# A nanobody against a Post-SET domain-containing protein

Our target is a Post-SET domain-containing protein from Actinomycetota: MEAGQDWERKAFACECSDPSCRELVEITPDEHDFVRRVPNRRVVRVGHADYENERVLMEEPGRFQVVERF

Our starting nanobody, numbered sequentially along the chain, is: QVQLQESGGGLVQAGGSLRLSCAASGRTDRILAMGWFRQAPGKEREFVATIRWVGGSTYYTDSVKGRFTISRDNAKNTVYLQMNSLKPDDTAVYYCAAIVEYTNNYPGESEYNYWGQGTQVTVSS

Folding the sequences together gives this model.
Amino acid sequence: MEAGQDWERKAFACECSDPSCRELVEITPDEHDFVRRVPNRRVVRVGHADYENERVLMEEPGRFQVVERF
Amino acid sequence: QVQLQESGGGLVQAGGSLRLSCAASGRTDRILAMGWFRQAPGKEREFVATIRWVGGSTYYTDSVKGRFTISRDNAKNTVYLQMNSLKPDDTAVYYCAAIVEYTNNYPGESEYNYWGQGTQVTVSS
Repeated sequence: MEAGQDWERKAFACECSDPSCRELVEITPDEHDFVRRVPNRRVVRVGHADYENERVLMEEPGRFQVVERF
Repeated sequence: QVQLQESGGGLVQAGGSLRLSCAASGRTDRILAMGWFRQAPGKEREFVATIRWVGGSTYYTDSVKGRFTISRDNAKNTVYLQMNSLKPDDTAVYYCAAIVEYTNNYPGESEYNYWGQGTQVTVSS
């Protein structure tokens, strides 16, 4: 049978602009790599987007947002 | 530009199973979600299932819950639809579709903007 979903999530640091942020985002390495193939994209905790300098591309409620800097 | 290619359709008896695949190619870095729609003859196209490309959340139309499973392989840019307990009412052309980010889109307002050619699924009594 074909490969299933990669359900091995790992903790990555929230990539928001707050230097004091210690929060984590749990996603798979493949998902993180996919997001970061576009240089301006970041993964942040929900509510950590900088709306003056970023747009939210998508949100997994309660988990994270994918943002792209202007 | 994203191209979507479905495969795995065919003829199956009621109660049987099929697995559809959809491979995305081209500029795939900005895919946000992929999913499946279907259209039976003389009916409007209807939503079947979707999966968010990052995070993996899924959503299904009610008539397929518990029977169909959508999954993805991000490394292969491929989404799958496992269809079990098929019924004659599932007979349709199944279309793969993707939401690909536009620079002009307001967040949360993206729609399916790329479509495959469709693959026929026929469920006989």

Every structure and every shift in binding here is a computer prediction, not a measurement.

## Aspartate 29 to valine

Changing aspartate 29 to valine gives a poorer predicted binder than the starting design. In CDR1, Asp29 hydrogen-bonds through its backbone to the target's Arg41. Valine keeps that backbone but lacks the negative charge, which may matter beside an arginine. We get no reliable placement of this candidate, so that remains a guess.

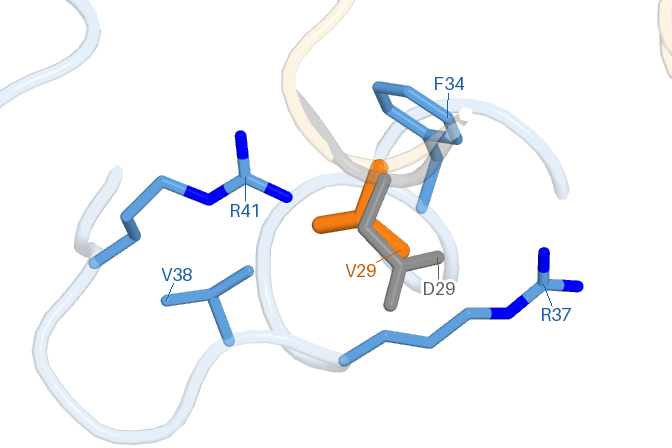
Aspartate 29 to valine, overlaid on the earlier pose near Phe34, Arg37, Val38 and Arg41, with the old side chain gray, the new one orange and target residues blue. Each close-up shows one of several predicted models, with close polar atoms joined by dashes; the text counts only contacts that most of the models share.

## Aspartate 29 to glutamate, isoleucine 31 to glycine, leucine 32 to tyrosine

This candidate is a poorer predicted binder, and its position is uncertain. In the starting design, Ile31 and Leu32 only graze the target's Phe34 and Leu57. Glutamate preserves the charge at 29, but that isn't enough alongside two big shifts in size.

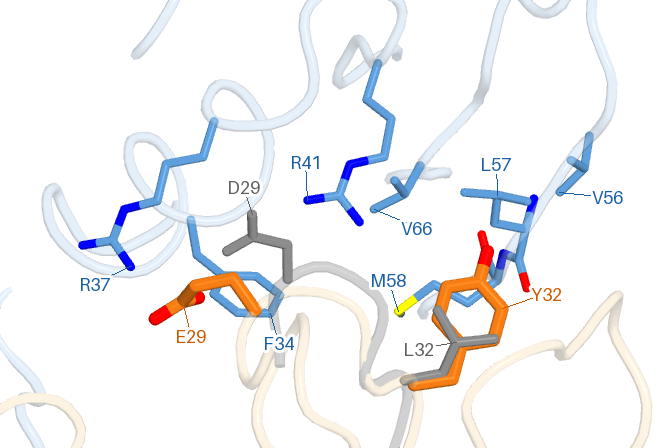
Aspartate 29 to glutamate and leucine 32 to tyrosine, overlaid on the earlier pose near the target's Phe34, Arg41 and Leu57.

## Valine 54 to leucine, serine 57 to threonine, threonine 103 to aspartate

Together, these make a poorer predicted binder. Val54, in CDR2, rests against a hydrophobic patch formed by the target's Phe34, Val35, Phe64 and Val66. Our Ser57 hydrogen-bonds to its Glu60, while Thr103, in CDR3, brushes its Arg55. The CDR2 changes look conservative, yet no dependable pose emerges, and we can't single out a cause.

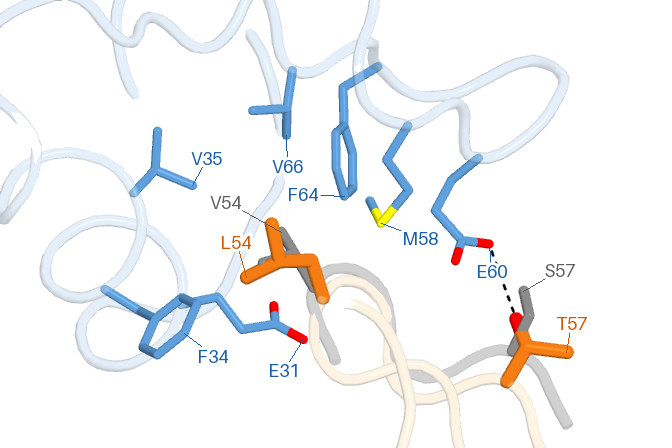
Valine 54 to leucine and serine 57 to threonine, with the target's Phe34, Val35, Glu60 and Phe64.

## Aspartate 29 to lysine, threonine 103 to tyrosine

The pair yields a poorer predicted binder, with no clear placement. Lysine would bring positive charge toward the target's Arg41, which could repel it, although the bulkier side chain at 103 may also contribute.

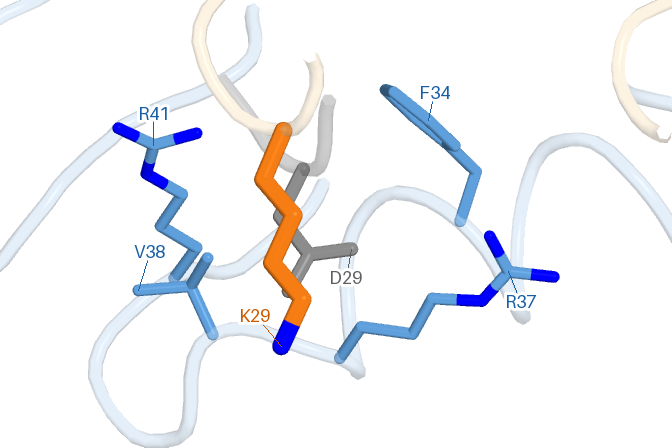
Aspartate 29 to lysine, with the target's Arg37 and Arg41.

## Arginine 52 to asparagine, valine 54 to isoleucine, tyrosine 102 to leucine

Here we get a far better predicted binder, which becomes the current lead. Asn52 gives up arginine's salt bridge to the target's Glu60, but hydrogen-bonds to it instead, packs against it and Met58, and keeps the bond to the Glu59 backbone. Ile54 holds the hydrophobic patch and also reaches Met58. Our Gly56 and Ser57 gain backbone hydrogen bonds to Glu60.

Leu102 makes no lasting contact, where tyrosine had skimmed the target's Arg55. A closer CDR2 fit seems the likely explanation, though no single change is isolated.

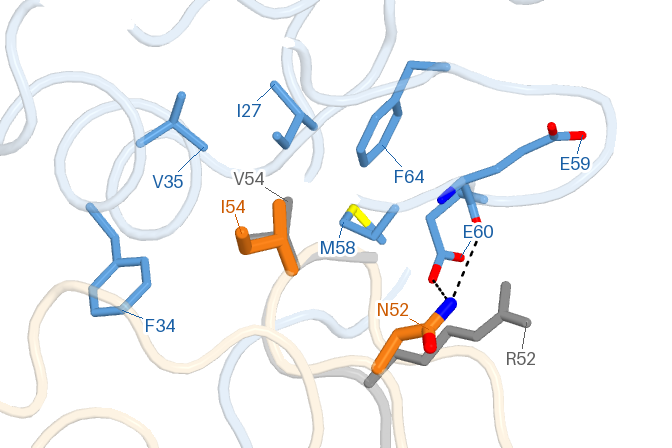
Valine 54 to isoleucine and arginine 52 to asparagine, with the target's Phe34, Met58, Glu59 and Glu60.

## Isoleucine 51 to tyrosine, isoleucine 54 to tyrosine, serine 57 to histidine

Against the current lead, this is a far poorer predicted binder. Ile51 has no steady partner on the target, but Ile54 fills the hydrophobic patch and Ser57 bonds to Glu60. Rings may be too bulky here, though the pose is too uncertain to tell.

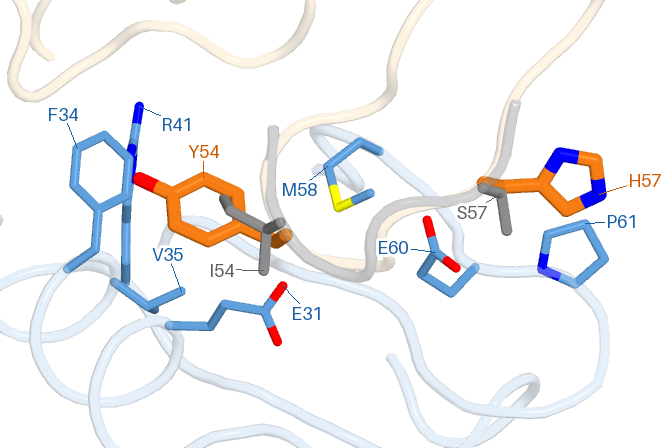
Isoleucine 54 to tyrosine and serine 57 to histidine, overlaid on the earlier pose near the target's Phe34, Met58 and Glu60.

## Leucine 102 to tyrosine

Restoring tyrosine produces a better predicted binder, and we carry it forward. Tyr102 lies against the target's Leu57, where leucine found no stable contact, probably because the ring offers more reach and surface. So the earlier winning trio apparently included an unhelpful change.

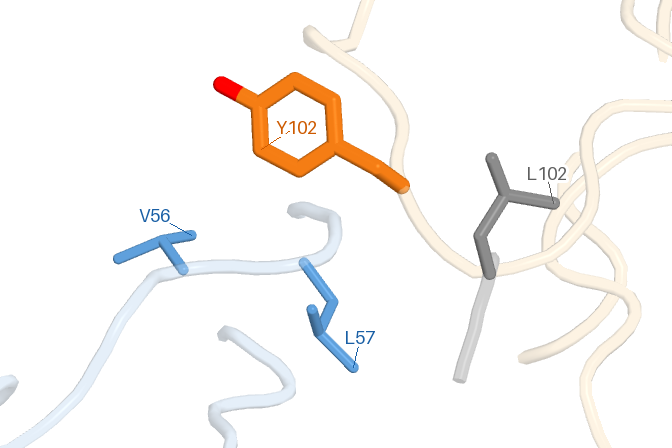
Leucine 102 to tyrosine beside the target's Val56 and Leu57, with the old binder overlaid on the new pose.

## Aspartate 29 to tryptophan, isoleucine 54 to arginine

A far poorer predicted binder results, with no trustworthy pose. Asp29 now only brushes the target's Phe34, Val38 and Arg41, whereas Ile54 is well packed. Putting charge into the hydrophobic patch is a plausible cost, but we can't exclude the tryptophan.

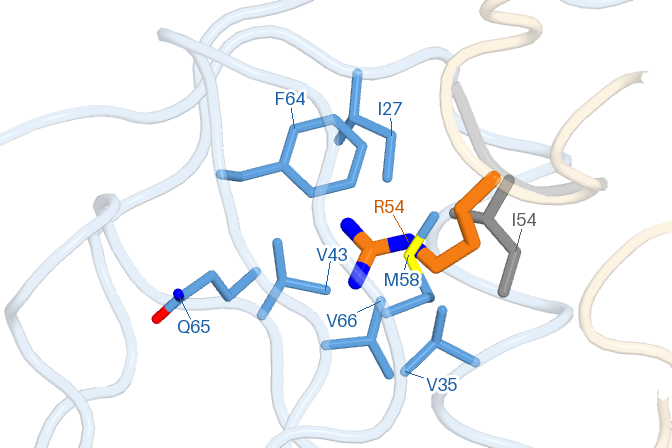
Isoleucine 54 to arginine, overlaid on the earlier pose near the target's Val35, Met58, Phe64 and Val66.

## Glycine 55 to histidine, glycine 56 to lysine

Replacing both glycines makes a far poorer predicted binder that can't be placed reliably. The Gly55 backbone hydrogen-bonds to the target's Glu31 and Arg63, and Gly56 lightly touches Glu31 and Glu60. Lysine might seem suited to these acidic neighbors, but the loop may need glycine's small size and backbone freedom.

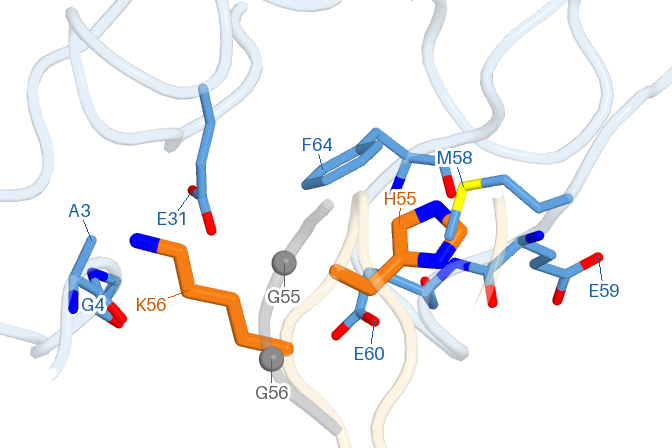
Glycine 55 to histidine and glycine 56 to lysine, overlaid on the earlier pose near the target's Glu31 and Glu60.

## Glycine 55 to lysine, threonine 103 to tyrosine

This combination is a far poorer predicted binder, and its pose is unresolved. Thr103 only skims the target's Val56 and Leu57, so disturbing Gly55 and its backbone bonds is the more obvious suspect, though not a proven one.

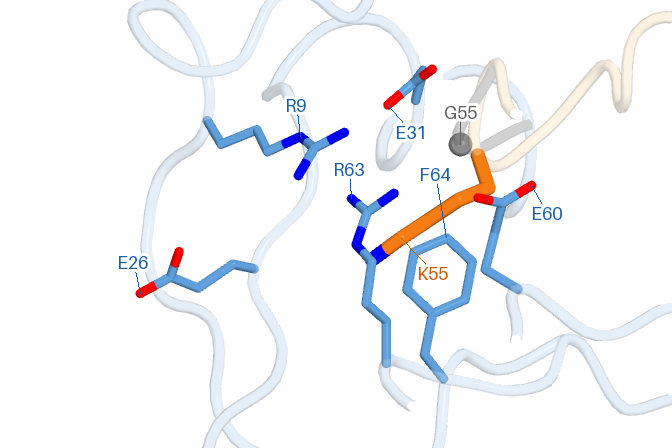
Glycine 55 to lysine, overlaid on the earlier pose near the target's Glu31, Glu60 and Arg63.

## Aspartate 29 to glycine, leucine 32 to valine

Shrinking these two leaves a far poorer predicted binder, without a settled position. Leu32 rests on the target's Leu57 in the current lead, and valine may fall short of it. Glycine could also loosen CDR1.

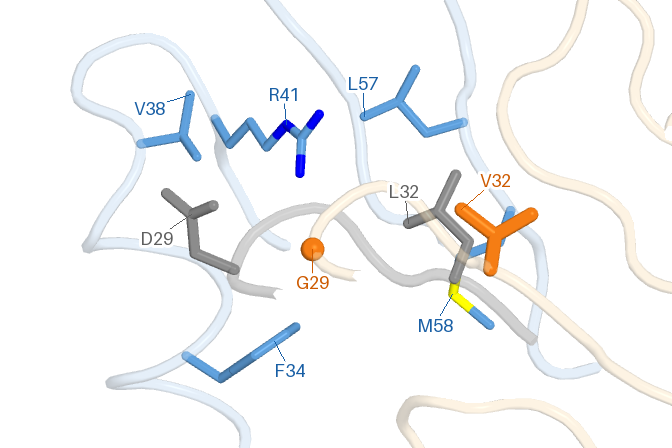
Leucine 32 to valine and aspartate 29 to glycine, with the target's Val38, Arg41 and Leu57.

## Tyrosine 59 to arginine, threonine 103 to leucine

This candidate is a better predicted binder and takes over as the current lead. Leu103 packs against the target's Met58 and forms a backbone-to-backbone hydrogen bond with Leu57, going well beyond threonine's light touch. Meanwhile, our Asn52 loses its contacts with Met58 and the Glu59 backbone. Arg59 has no regular partner, where tyrosine grazed the target's Pro61. The contacts point to leucine, but it isn't tested alone.

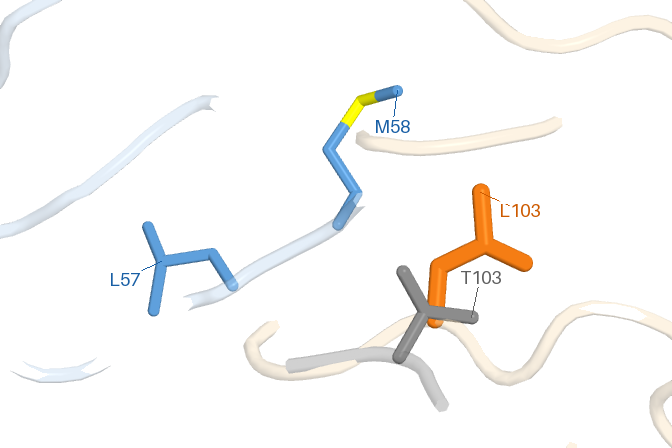
Threonine 103 to leucine, with the target's Leu57 and Met58.

## Aspartate 29 to serine, glycine 56 to leucine, tyrosine 102 to aspartate

These three give a far poorer predicted binder, with no convincing pose. Asp29 now packs against the target's Val38, Gly56 sits by its Glu31 and Glu60, and Tyr102 covers its Leu57. Leucine could crowd CDR2, and aspartate is an unlikely substitute for a ring on a hydrophobic surface.

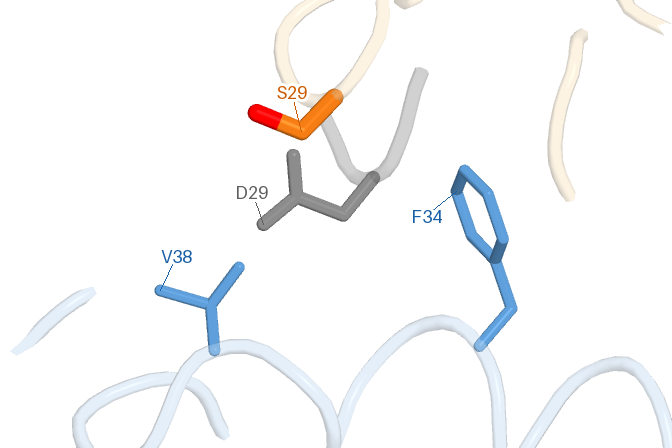
Aspartate 29 to serine, with the target's Phe34 and Val38.

## Arginine 30 to phenylalanine

As a predicted binder, this one is about level with the current lead, which we keep. Both side chains contact the target's Val38. Phenylalanine loses a salt bridge to Glu68 but also removes a like charge near Arg41. Our Asp29 gains a salt bridge to the target's Arg37, while Leu32 slips off Leu57. The gains and losses seem to cancel.

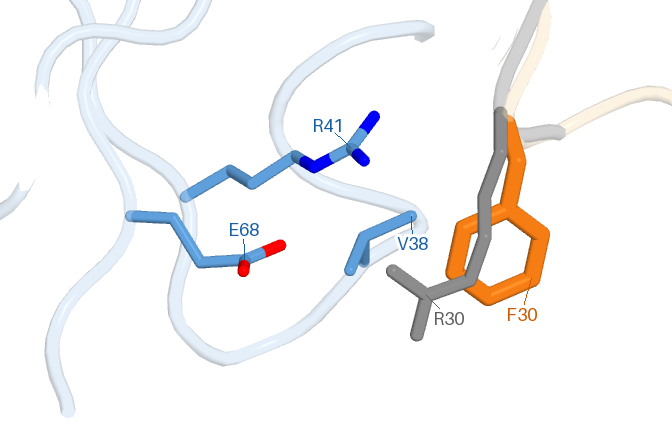
Arginine 30 to phenylalanine, with the target's Val38, Arg41 and Glu68.

## Leucine 32 to tyrosine, serine 57 to histidine, glutamate 101 to glutamine

We get a far poorer predicted binder, of uncertain placement. Glu101 has only marginal contact with the target's Leu57. The other changes put rings where Leu32 packs against that residue and Ser57 bonds to Glu60, and either could disturb the fit.

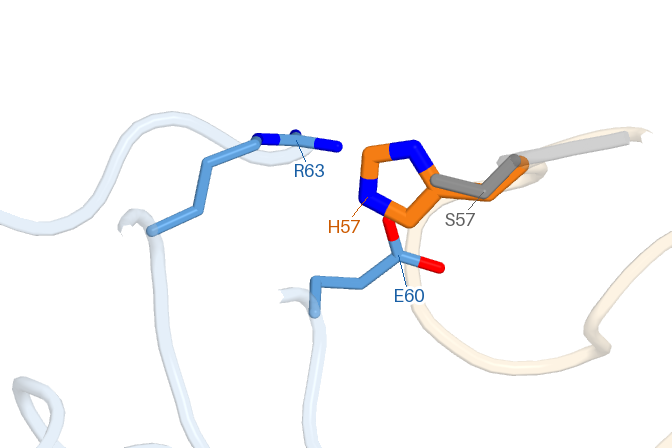
Serine 57 to histidine, overlaid on the earlier pose near the target's Glu60 and Arg63.

## Glycine 55 to serine

This change alone makes a far poorer predicted binder, and no reliable pose remains. Even a small side chain is costly where the backbone meets the target's Glu31 and Arg63. That suggests tight space or a backbone shape that favors glycine, and fits the histidine and lysine results.

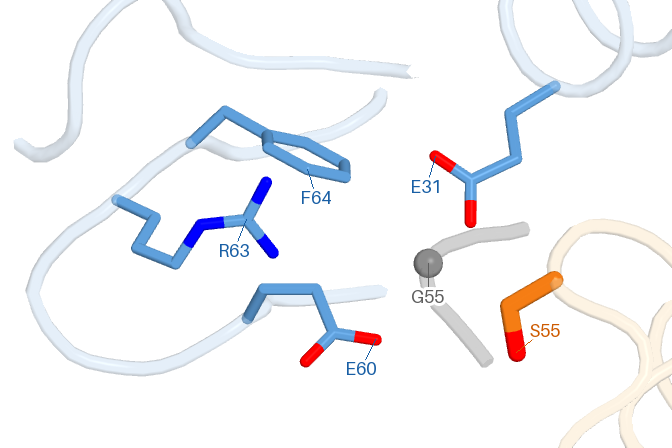
Glycine 55 to serine, with the target's Glu31, Glu60, Arg63 and Phe64.

## Leucine 32 to threonine

Threonine here gives a poorer predicted binder. It loses leucine's packing against the target's Leu57 and merely grazes Met58. Our Glu101 gains a salt bridge to the target's Arg41, but also approaches the like-charged Glu68. Apparently that doesn't repay the lost hydrophobic contact.

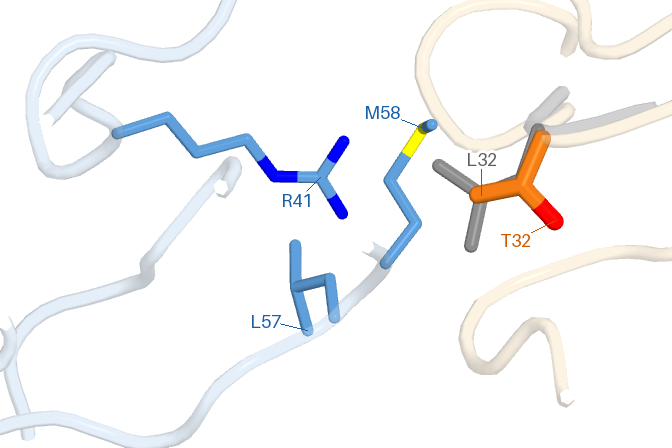
Leucine 32 to threonine, with the target's Arg41, Leu57 and Met58.

## Leucine 32 to valine, isoleucine 54 to arginine, serine 57 to tyrosine

The result is a far poorer predicted binder that can't be positioned with confidence. Three contacts are at risk together: with the target's Leu57, its hydrophobic patch and its Glu60. We can't divide the blame.

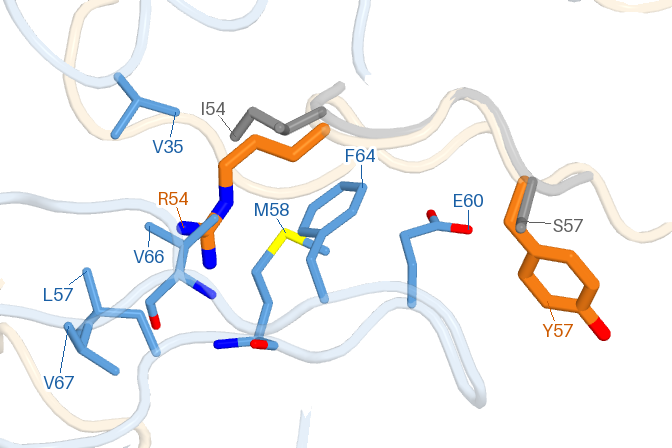
Isoleucine 54 to arginine and serine 57 to tyrosine, overlaid on the earlier pose near the target's Met58, Glu60, Phe64 and Val66.

## What this target wants

The best design carries arginine 52 to asparagine, valine 54 to isoleucine, tyrosine 59 to arginine and threonine 103 to leucine. It is a far better predicted binder than the start, with a confidently modelled interface.

Its sequence is: QVQLQESGGGLVQAGGSLRLSCAASGRTDRILAMGWFRQAPGKEREFVATINWIGGSTRYTDSVKGRFTISRDNAKNTVYLQMNSLKPDDTAVYYCAAIVEYLNNYPGESEYNYWGQGTQVTVSS

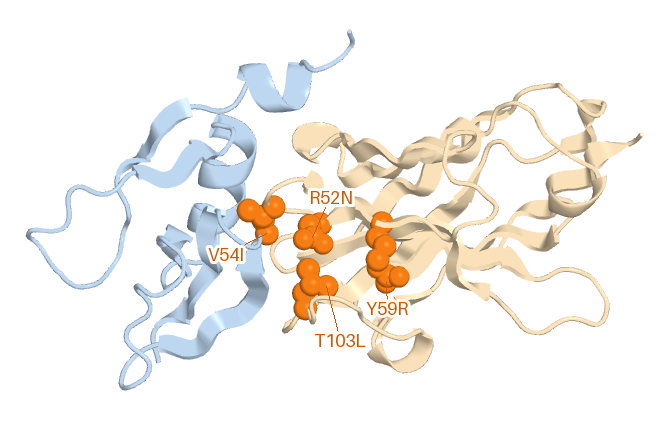
The final complex, with the target pale blue, the binder pale orange and the side chains that differ from the start as orange spheres.

In CDR2, the predictions favor hydrophobic side chains on the target's patch, with Trp53 against Phe34, and Ile54 against Phe34, Val35, Met58, Phe64 and Val66. They favor small polar residues, Asn52 and Ser57, at the target's Glu60, and glycine at 55, whose backbone meets Glu31 and Arg63. Our framework Arg72 adds a salt bridge to Glu31.

Along the target's Leu57 and Met58 strand, they favor nonpolar packing from Leu32, Tyr102 and Leu103, with a backbone bond from the last. Near its Val38, position 30 accepts arginine or phenylalanine, while no candidate replacing Asp29 improves.

The predictions argue against adding a side chain at 55, or putting a small polar one at 32. Bulky or charged replacements at 54, 56 and 57 also look risky, although those appear only in combination with other changes.